# Fitting a minibinder to a Panacea domain

A phenylalanine sits in a surface loop of the target, an antitoxin SocA-like Panacea domain-containing protein. Leucines and acidic side chains from a 64-residue minibinder gather around its ring.

The target sequence: MARIFEVAKYITERTGEVSAMKLQKLMYYAQAWSLVWEEEPLFPEDFQAWANGPVIPTLYARHRGMFKVSSSLFDDADSESLTQAERGNVDKVLAFYGDKTAQWLSNLTHQENPWLEARQGLPVGASSEAIIPQAALHEYYSSL

The starting binder: QRLKYEGLTQKEKNDLILQFANEQGIGDVEALSPERREEILKNAIEAANKGMTADEYLKDKASR

Predicted complex (target, then binder):
Amino acid sequence: MARIFEVAKYITERTGEVSAMKLQKLMYYAQAWSLVWEEEPLFPEDFQAWANGPVIPTLYARHRGMFKVSSSLFDDADSESLTQAERGNVDKVLAFYGDKTAQWLSNLTHQENPWLEARQGLPVGASSEAIIPQAALHEYYSSL
Amino acid sequence: QRLKYEGLTQKEKNDLILQFANEQGIGDVEALSPERREEILKNAIEAANKGMTADEYLKDKASR
Repeated sequence: MARIFEVAKYITERTGEVSAMKLQKLMYYAQAWSLVWEEEPLFPEDFQAWANGPVIPTLYARHRGMFKVSSSLFDDADSESLTQAERGNVDKVLAFYGDKTAQWLSNLTHQENPWLEARQGLPVGASSEAIIPQAALHEYYSSL
Repeated sequence: QRLKYEGLTQKEKNDLILQFANEQGIGDVEALSPERREEILKNAIEAANKGMTADEYLKDKASR
């Protein structure tokens, strides 16, 4: 089972039903802060710099056509696969970002170097599949 | 999921607009006119009720 679905299962168990776009942003910050706190990605799957913020394409494929998702979308995944340290780190991310709207989180990513640099040279509003490198996440979020 | 305009919170409306715009590659959603945002919202509600992405919905709508 892909790691993103184990992490998404854990997040949605904690948030309850949540918009798919908000889930994508919570996954983004969970990855970013794992790179800072553990020097390791929480999951190997990459974010792409979409026009309205970072998106994991394989997670998008799971929720395509849906507005809100719950942990039942990820019943094929086992959130118990996360270590105690990983769960604790995700809990901190949820405590800090979890009450923010998807729009607020999207706007935040647009002000931060990882998304901006991945979109450098693109026309405003252009479609993009540009990868946001893990190194860019580590560098930027370590500096905060 | 059966979404009705009158039953949506402003947060939900904003999230629907954001999702539909993201799927269409429409950036800077907050800079769109109120009329354009409302158009996107109505399409997003209908797409979600049909279980369709934005592309699927717009193709389906155009075929009618």

That ring belongs to the target's Phe67. The binder's first helix runs past it and also meets target Ser19, Met21, Asn52 and Tyr60, while the following loop reaches target Gln103 and Asn107.

Every structure and binding outcome here is a prediction, with no experimental measurement behind it. Each variant is compared with the template, meaning the best design so far, and its mutations carry forward only if it improves on that template.

## 1. p.Gln19Tyr + p.Glu23Leu + p.Glu30Tyr

Does p.Gln19Tyr + p.Glu23Leu + p.Glu30Tyr improve, impair or maintain binding? It is predicted to impair it severely.

In the template, binder Gln19, Glu23 and Glu30 hydrogen-bond to the target's Met66 backbone, Tyr60 and Asn107, respectively. The variant cannot be placed reliably on the target. Disrupting those polar links may be the cause, but no single mutation can be blamed.

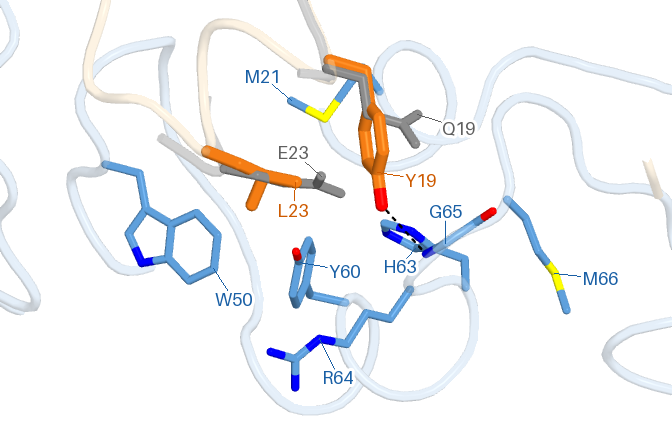
The p.Gln19Tyr and p.Glu23Leu sites, with old side chains in gray, new ones in orange, and target residues including Met21, Tyr60 and Met66 in blue. Throughout, dashed lines are the polar contacts of just the one model drawn; only those that persist from model to model count as bonds in the text.

## 2. p.Lys11Glu + p.Asp28Met + p.Ala31Ser

Does p.Lys11Glu + p.Asp28Met + p.Ala31Ser damage binding? It doesn't; predicted binding improves greatly, and this variant becomes the template.

Binder Asp28 only grazes target Asn52. Its replacement, methionine, rests against target His110, and the binder backbone at positions 28 and 29 now hydrogen-bonds to Asn52. Position 11 still touches target Thr101, and position 31 still has no stable partner. A better-seated loop may explain the gain, though the mutations are not tested separately.

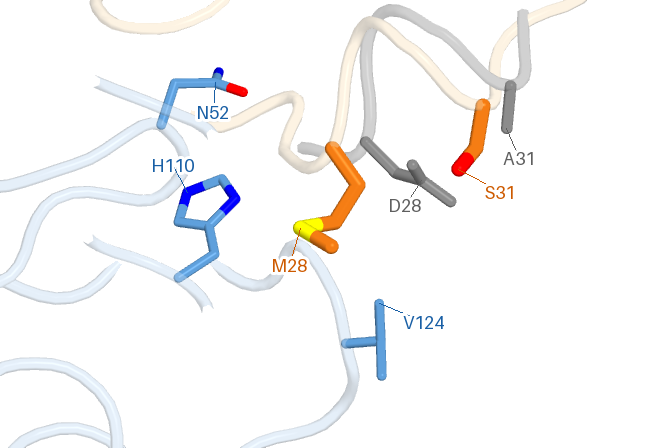
The p.Asp28Met and p.Ala31Ser sites with target Asn52, His110 and Val124.

## 3. p.Asp15Leu

Does binding rise after p.Asp15Leu? No, it is predicted to fall steeply.

Binder Asp15 hydrogen-bonds to target Ser19 and lies against target Phe67. Leucine has a similar branched shape but no side-chain oxygen to accept that bond. The variant finds no convincing position on the target, which suggests that shape alone is insufficient here.

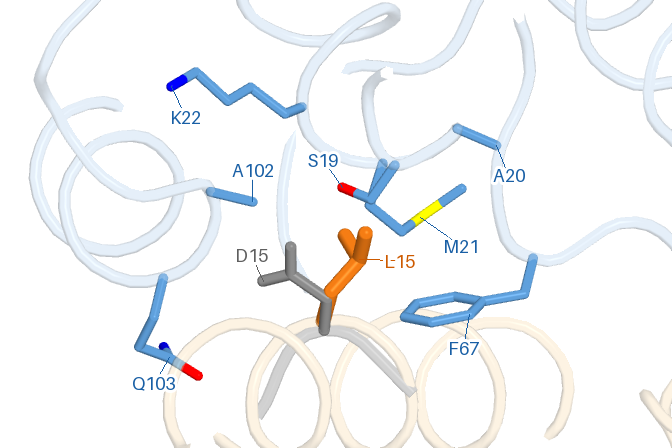
The p.Asp15Leu variant laid onto the template's pose, with target residues including Ser19, Phe67 and Ala102.

## 4. p.Gly7Lys

If the binder carried p.Gly7Lys, would its binding get stronger? No, computed binding would stay about the same.

Neither glycine nor lysine makes lasting contact with the target from this loop position, so the added charge probably has little to act on. The template keeps its glycine.

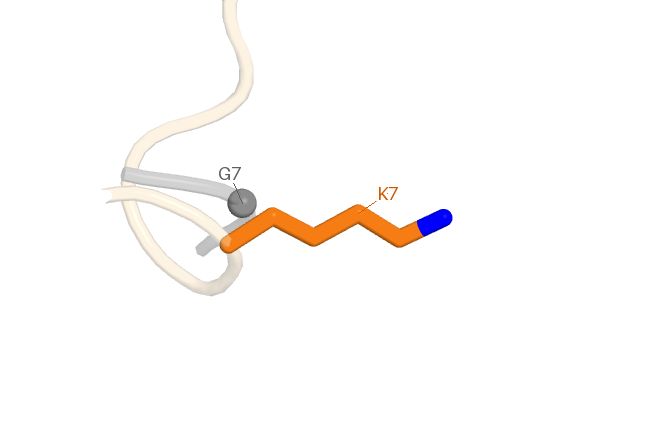
The p.Gly7Lys site, with no target residue close enough to draw.

## 5. p.Glu23Lys

Is p.Glu23Lys an upgrade or a downgrade for binding? Neither; the prediction is a sideways move.

Binder Glu23, on the first helix, hydrogen-bonds to target Tyr60, whereas lysine finds no regular partner. Contacts shift in the following loop, where binder Glu30 gains a hydrogen bond to target His110. Either the Tyr60 link is dispensable or these shifts offset its loss.

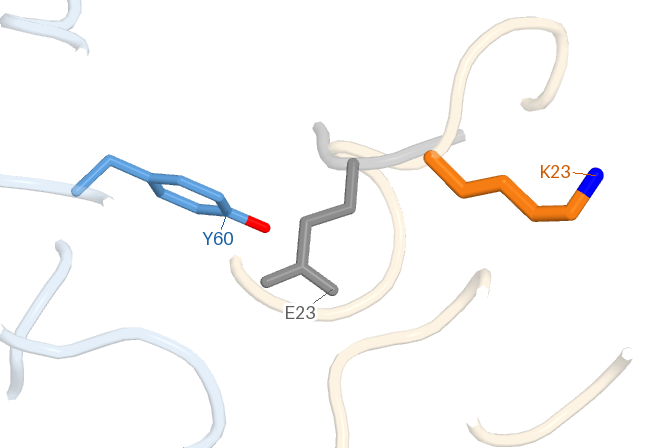
The p.Glu23Lys site with target Tyr60.

## 6. p.Asp15Gly

Is p.Asp15Gly likely to improve, impair or maintain binding? It is expected to impair it badly.

Glycine removes the side chain that meets target Ser19 and Phe67, and no dependable complex emerges. Glycine can also loosen a helix, but the missing hydrogen bond is the simpler explanation because it covers leucine too.

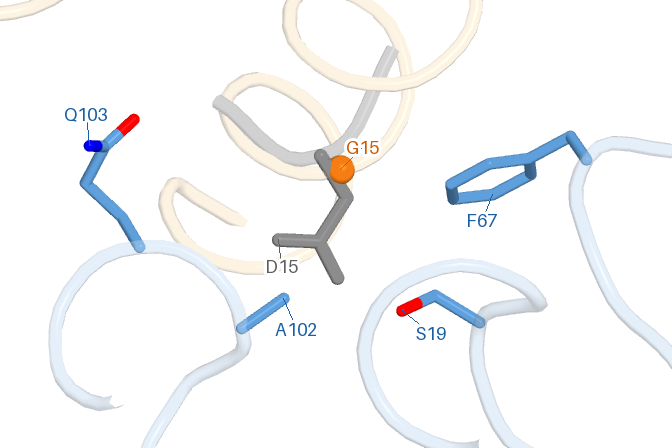
The p.Asp15Gly site with target Ser19, Phe67, Ala102 and Gln103.

## 7. p.Leu16Arg + p.Asn22Thr + p.Glu23Gln

Does p.Leu16Arg + p.Asn22Thr + p.Glu23Gln harm binding? It does; modelled binding suffers heavily.

Arginine at 16 still touches target Phe67, but binder Leu3 and Glu12 lose that ring. Threonine at 22 hydrogen-bonds to target Asn52, though without asparagine's link to its backbone, and glutamine at 23 only skims target Tyr60. Any of these changes along the first helix could contribute.

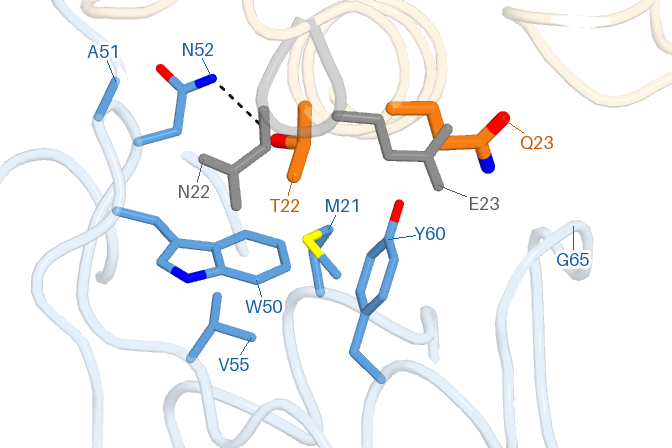
The p.Asn22Thr and p.Glu23Gln sites with target residues including Trp50, Asn52 and Tyr60.

## 8. p.Gln19Val

Does binding increase with p.Gln19Val? No, the prediction is a large drop.

Binder Gln19 lies against target Met21 and hydrogen-bonds to the backbone of target Met66. Valine, shorter and nonpolar, hardly reaches either, and binder Asp15 also loses its bond to target Ser19. The position appears to need both length and a polar tip.

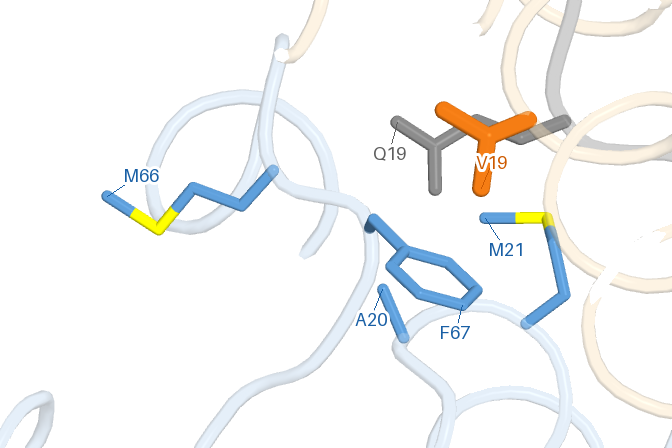
The p.Gln19Val site with target Ala20, Met21, Met66 and Phe67.

## 9. p.Leu16Ala + p.Gln19Tyr + p.Asn22Glu

Would a binder carrying p.Leu16Ala + p.Gln19Tyr + p.Asn22Glu hold on more strongly? No, its predicted binding would be much weaker.

Alanine keeps position 16 in touch with target Phe67, tyrosine hydrogen-bonds to the target backbone at Gly65 and Met66, and glutamate bonds to target Asn52, though not through that residue's backbone. Meanwhile, binder Glu12 stops nestling against target Phe67 and Lys68, and binder Asp15 loses its bond to target Ser19. The new contacts seem a poor exchange for the old.

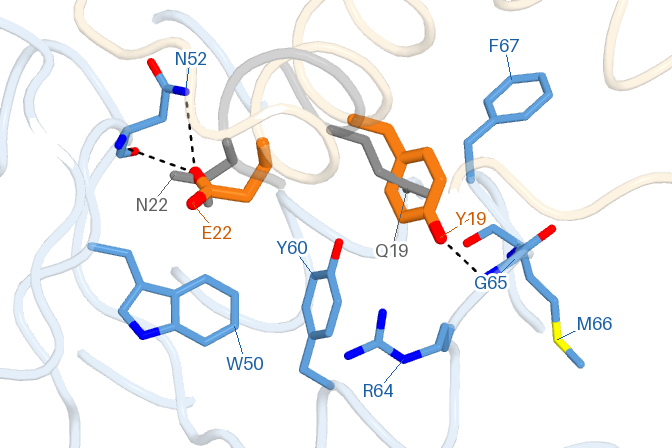
The p.Gln19Tyr and p.Asn22Glu sites with target residues including Trp50, Asn52, Gly65 and Met66.

## 10. p.Gln19Tyr

On its own, is p.Gln19Tyr an upgrade or a downgrade? It is a major downgrade in computed binding.

Tyrosine lies along target Gly65, Met66 and Phe67 and hydrogen-bonds to the Gly65 backbone. It gives up glutamine's contact with target Met21 and its bond to Met66, while binder Leu3 and Glu12 come away from Phe67. The bulky ring may disturb how the helix sits.

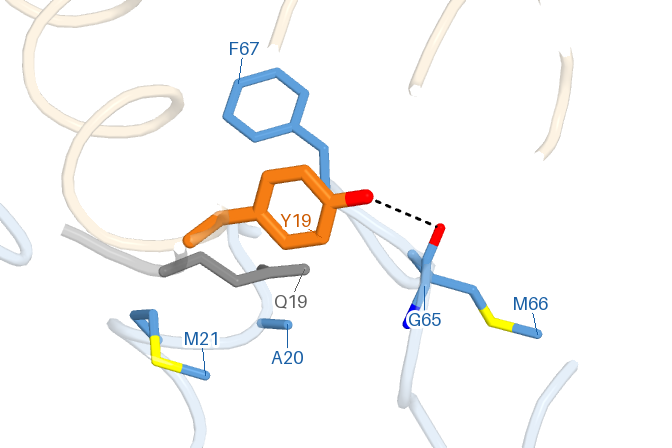
The p.Gln19Tyr site with target residues including Met21, Gly65, Met66 and Phe67.

## 11. p.Ile26Val

Does p.Ile26Val strengthen, weaken or maintain binding? It is predicted to maintain it.

Binder Ile26 hydrogen-bonds to target Asn52 through its backbone. With valine, that bond and the one from binder Met28 disappear, but binder Gly27 forms one instead. The loop seems able to serve Asn52 in more than one way, and the template keeps isoleucine.

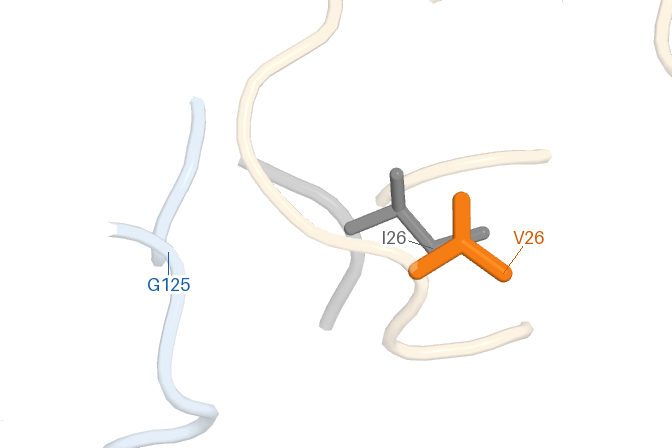
The p.Ile26Val site with target Gly125.

## 12. p.Leu16Trp

Does p.Leu16Trp damage binding? It does; predicted binding suffers greatly.

Binder Leu16 makes a nonpolar contact with target Phe67. Aromatic rings can pair well, but the tryptophan variant has no trustworthy bound arrangement. Crowding is a plausible cause, although there are no new contacts to check it against.

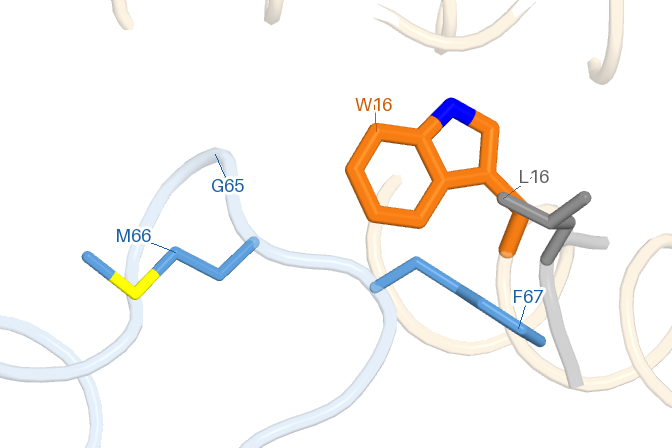
The p.Leu16Trp site with target Gly65, Met66 and Phe67.

## 13. p.Ala48Tyr

Does binding rise after p.Ala48Tyr? Yes, predicted binding rises, and this variant becomes the template.

Ala48, on the binder's second helix, only brushes target Gly65 and Phe67. Tyrosine reaches across and settles against Gly65, where the lack of a side chain probably lets a flat ring approach the backbone.

Elsewhere, binder Leu18 regains contact with target Gln103, as does binder Asn22 with target Met21. Binder Met28 trades target His110 for Val124, and the backbone bonds from positions 28 and 29 to target Asn52 are lost, so they appear nonessential.

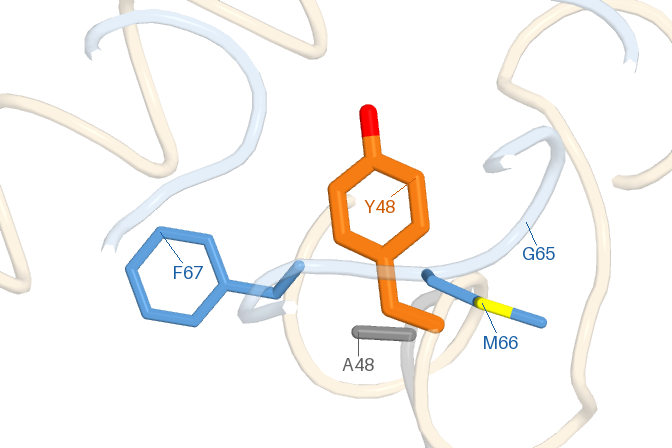
The p.Ala48Tyr site with target Gly65, Met66 and Phe67.

## 14. p.Glu11Asp

If the binder carried p.Glu11Asp, would it bind more tightly? No, binding is expected to stay about level.

Both acids touch target Thr101 from the first helix. Aspartate shortens the side chain while keeping its charge, a difference this contact apparently tolerates. Glutamate stays in the template.

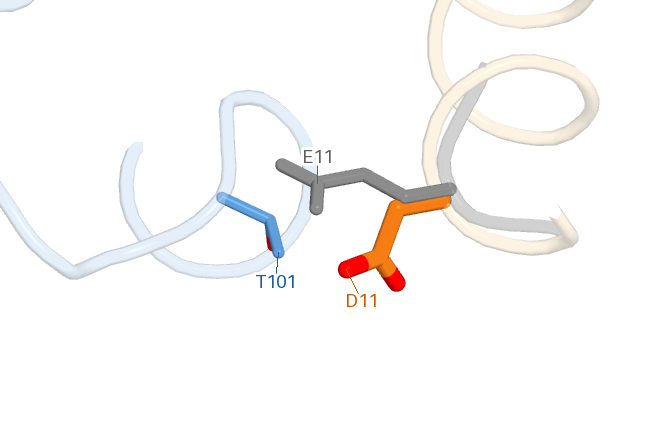
The p.Glu11Asp site with target Thr101.

## 15. p.Leu3Phe + p.Glu12Ile + p.Gly27Ala

Is p.Leu3Phe + p.Glu12Ile + p.Gly27Ala an upgrade or a downgrade? For predicted binding, it is a steep downgrade.

Binder positions 3 and 12 still meet target Phe67, and position 27 remains at the fringe of the interface. Isoleucine, however, cannot keep glutamate's salt bridge to target Lys68. Hydrogen bonds from binder Asp15 to target Ser19 and from binder Glu23 to target Tyr60 also vanish. The lost charge pair is a reasonable suspect, but this variant does not isolate it.

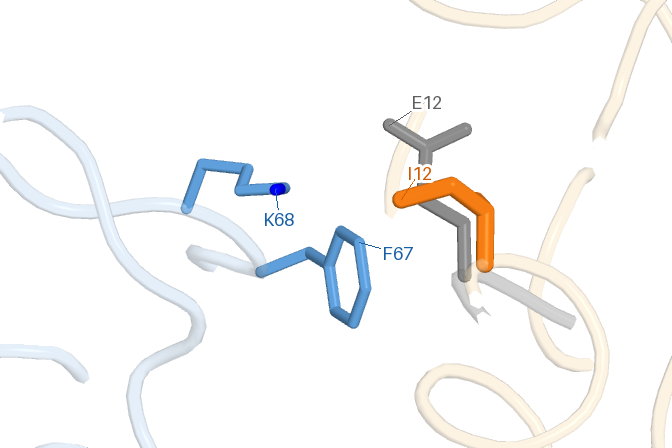
The p.Glu12Ile site with target Phe67 and Lys68.

## 16. p.Asp15Ile

Will p.Asp15Ile improve, impair or preserve binding? The prediction is a severe impairment.

Isoleucine sits against target Phe67 and Ala102, but aspartate's hydrogen bond to target Ser19 is gone. Even when a nonpolar side chain fits here, its contacts apparently cannot replace that bond.

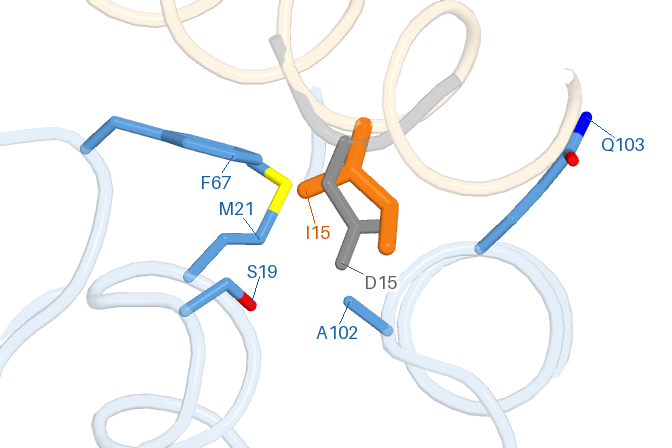
The p.Asp15Ile site with target residues including Ser19, Phe67 and Ala102.

## 17. p.Gln19Leu

Does p.Gln19Leu hurt binding? It does; computed binding drops sharply.

Leucine keeps glutamine's contact with target Met21 and adds target Tyr60, but it cannot hydrogen-bond to the target's Met66 backbone. Binder Glu56 also loses its salt bridge to target Arg64. Taken with valine and tyrosine, this suggests that position 19 needs the Met21 contact and the backbone bond together.

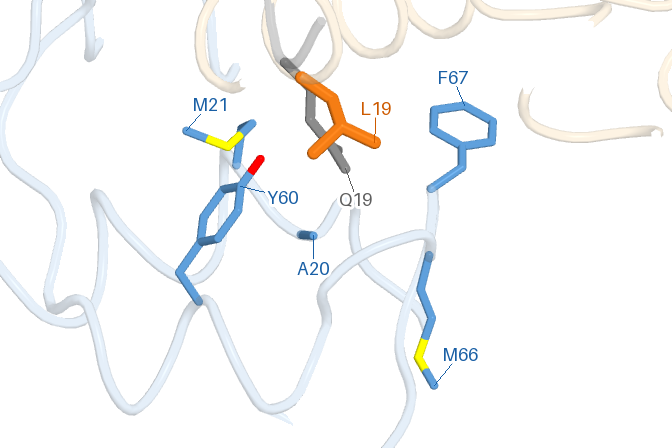
The p.Gln19Leu site with target residues including Met21, Tyr60 and Met66.

## 18. p.Ala21Ser

Does binding go up with p.Ala21Ser? No, it is predicted to stay flat.

Alanine and serine alike make only glancing contact with target Asn52 from this spot on the first helix. The added hydroxyl gains no hydrogen bond to the target, and the template keeps alanine.

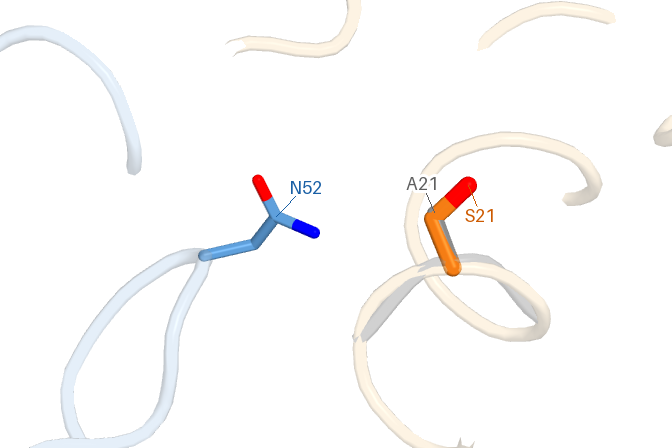
The p.Ala21Ser site with target Asn52.

## 19. p.Asp15Phe

Would p.Asp15Phe make binding stronger? No, modelled binding would weaken dramatically.

Phenylalanine cannot reproduce aspartate's hydrogen bond to target Ser19, and the variant settles into no reliable position. Its bulk may add to the problem, but what it shares with leucine, glycine and isoleucine is the lack of a polar side chain.

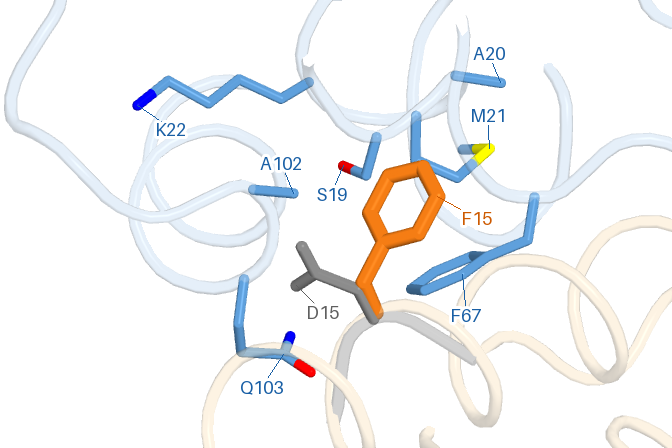
The p.Asp15Phe variant laid onto the template's pose, with target residues including Ser19, Met21 and Phe67.

## The resulting design

The best design is variant 13, which carries p.Lys11Glu + p.Asp28Met + p.Ala31Ser + p.Ala48Tyr. It is predicted to bind far better than the starting binder, and its interface is modelled with confidence.

Its sequence: QRLKYEGLTQEEKNDLILQFANEQGIGMVESLSPERREEILKNAIEAYNKGMTADEYLKDKASR

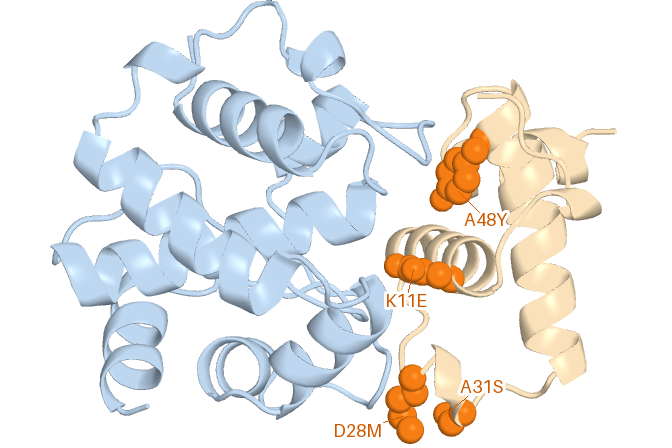
The whole final complex, with the target in pale blue, the binder in pale orange and the side chains that differ from the start as orange spheres.

## What this target wants from a binder

The predictions favor a first helix with precisely placed polar side chains. The clearest cases are binder Asp15, which hydrogen-bonds to target Ser19, and binder Gln19, which lies against target Met21 while bonding to the Met66 backbone. Beside target Phe67, they favor the moderate size of binder Leu16. Binder Glu12, paired with target Lys68, and binder Asn22, bonded to the target's Asn52 backbone, also look worth keeping, although that evidence comes from combined mutations.

The predicted gains leave this core intact. Tyrosine is favored at binder position 48, against target Gly65, and binder Glu11, Met28 and Ser31 are favored as a set. The single mutations at binder positions 7, 11, 21, 23 and 26 make little difference.

The predictions argue against glycine or hydrophobic side chains at position 15, valine, leucine or tyrosine at 19, and tryptophan at 16. They favor keeping the central hydrogen bonds and adding nonpolar contact from the parts of the binder around them.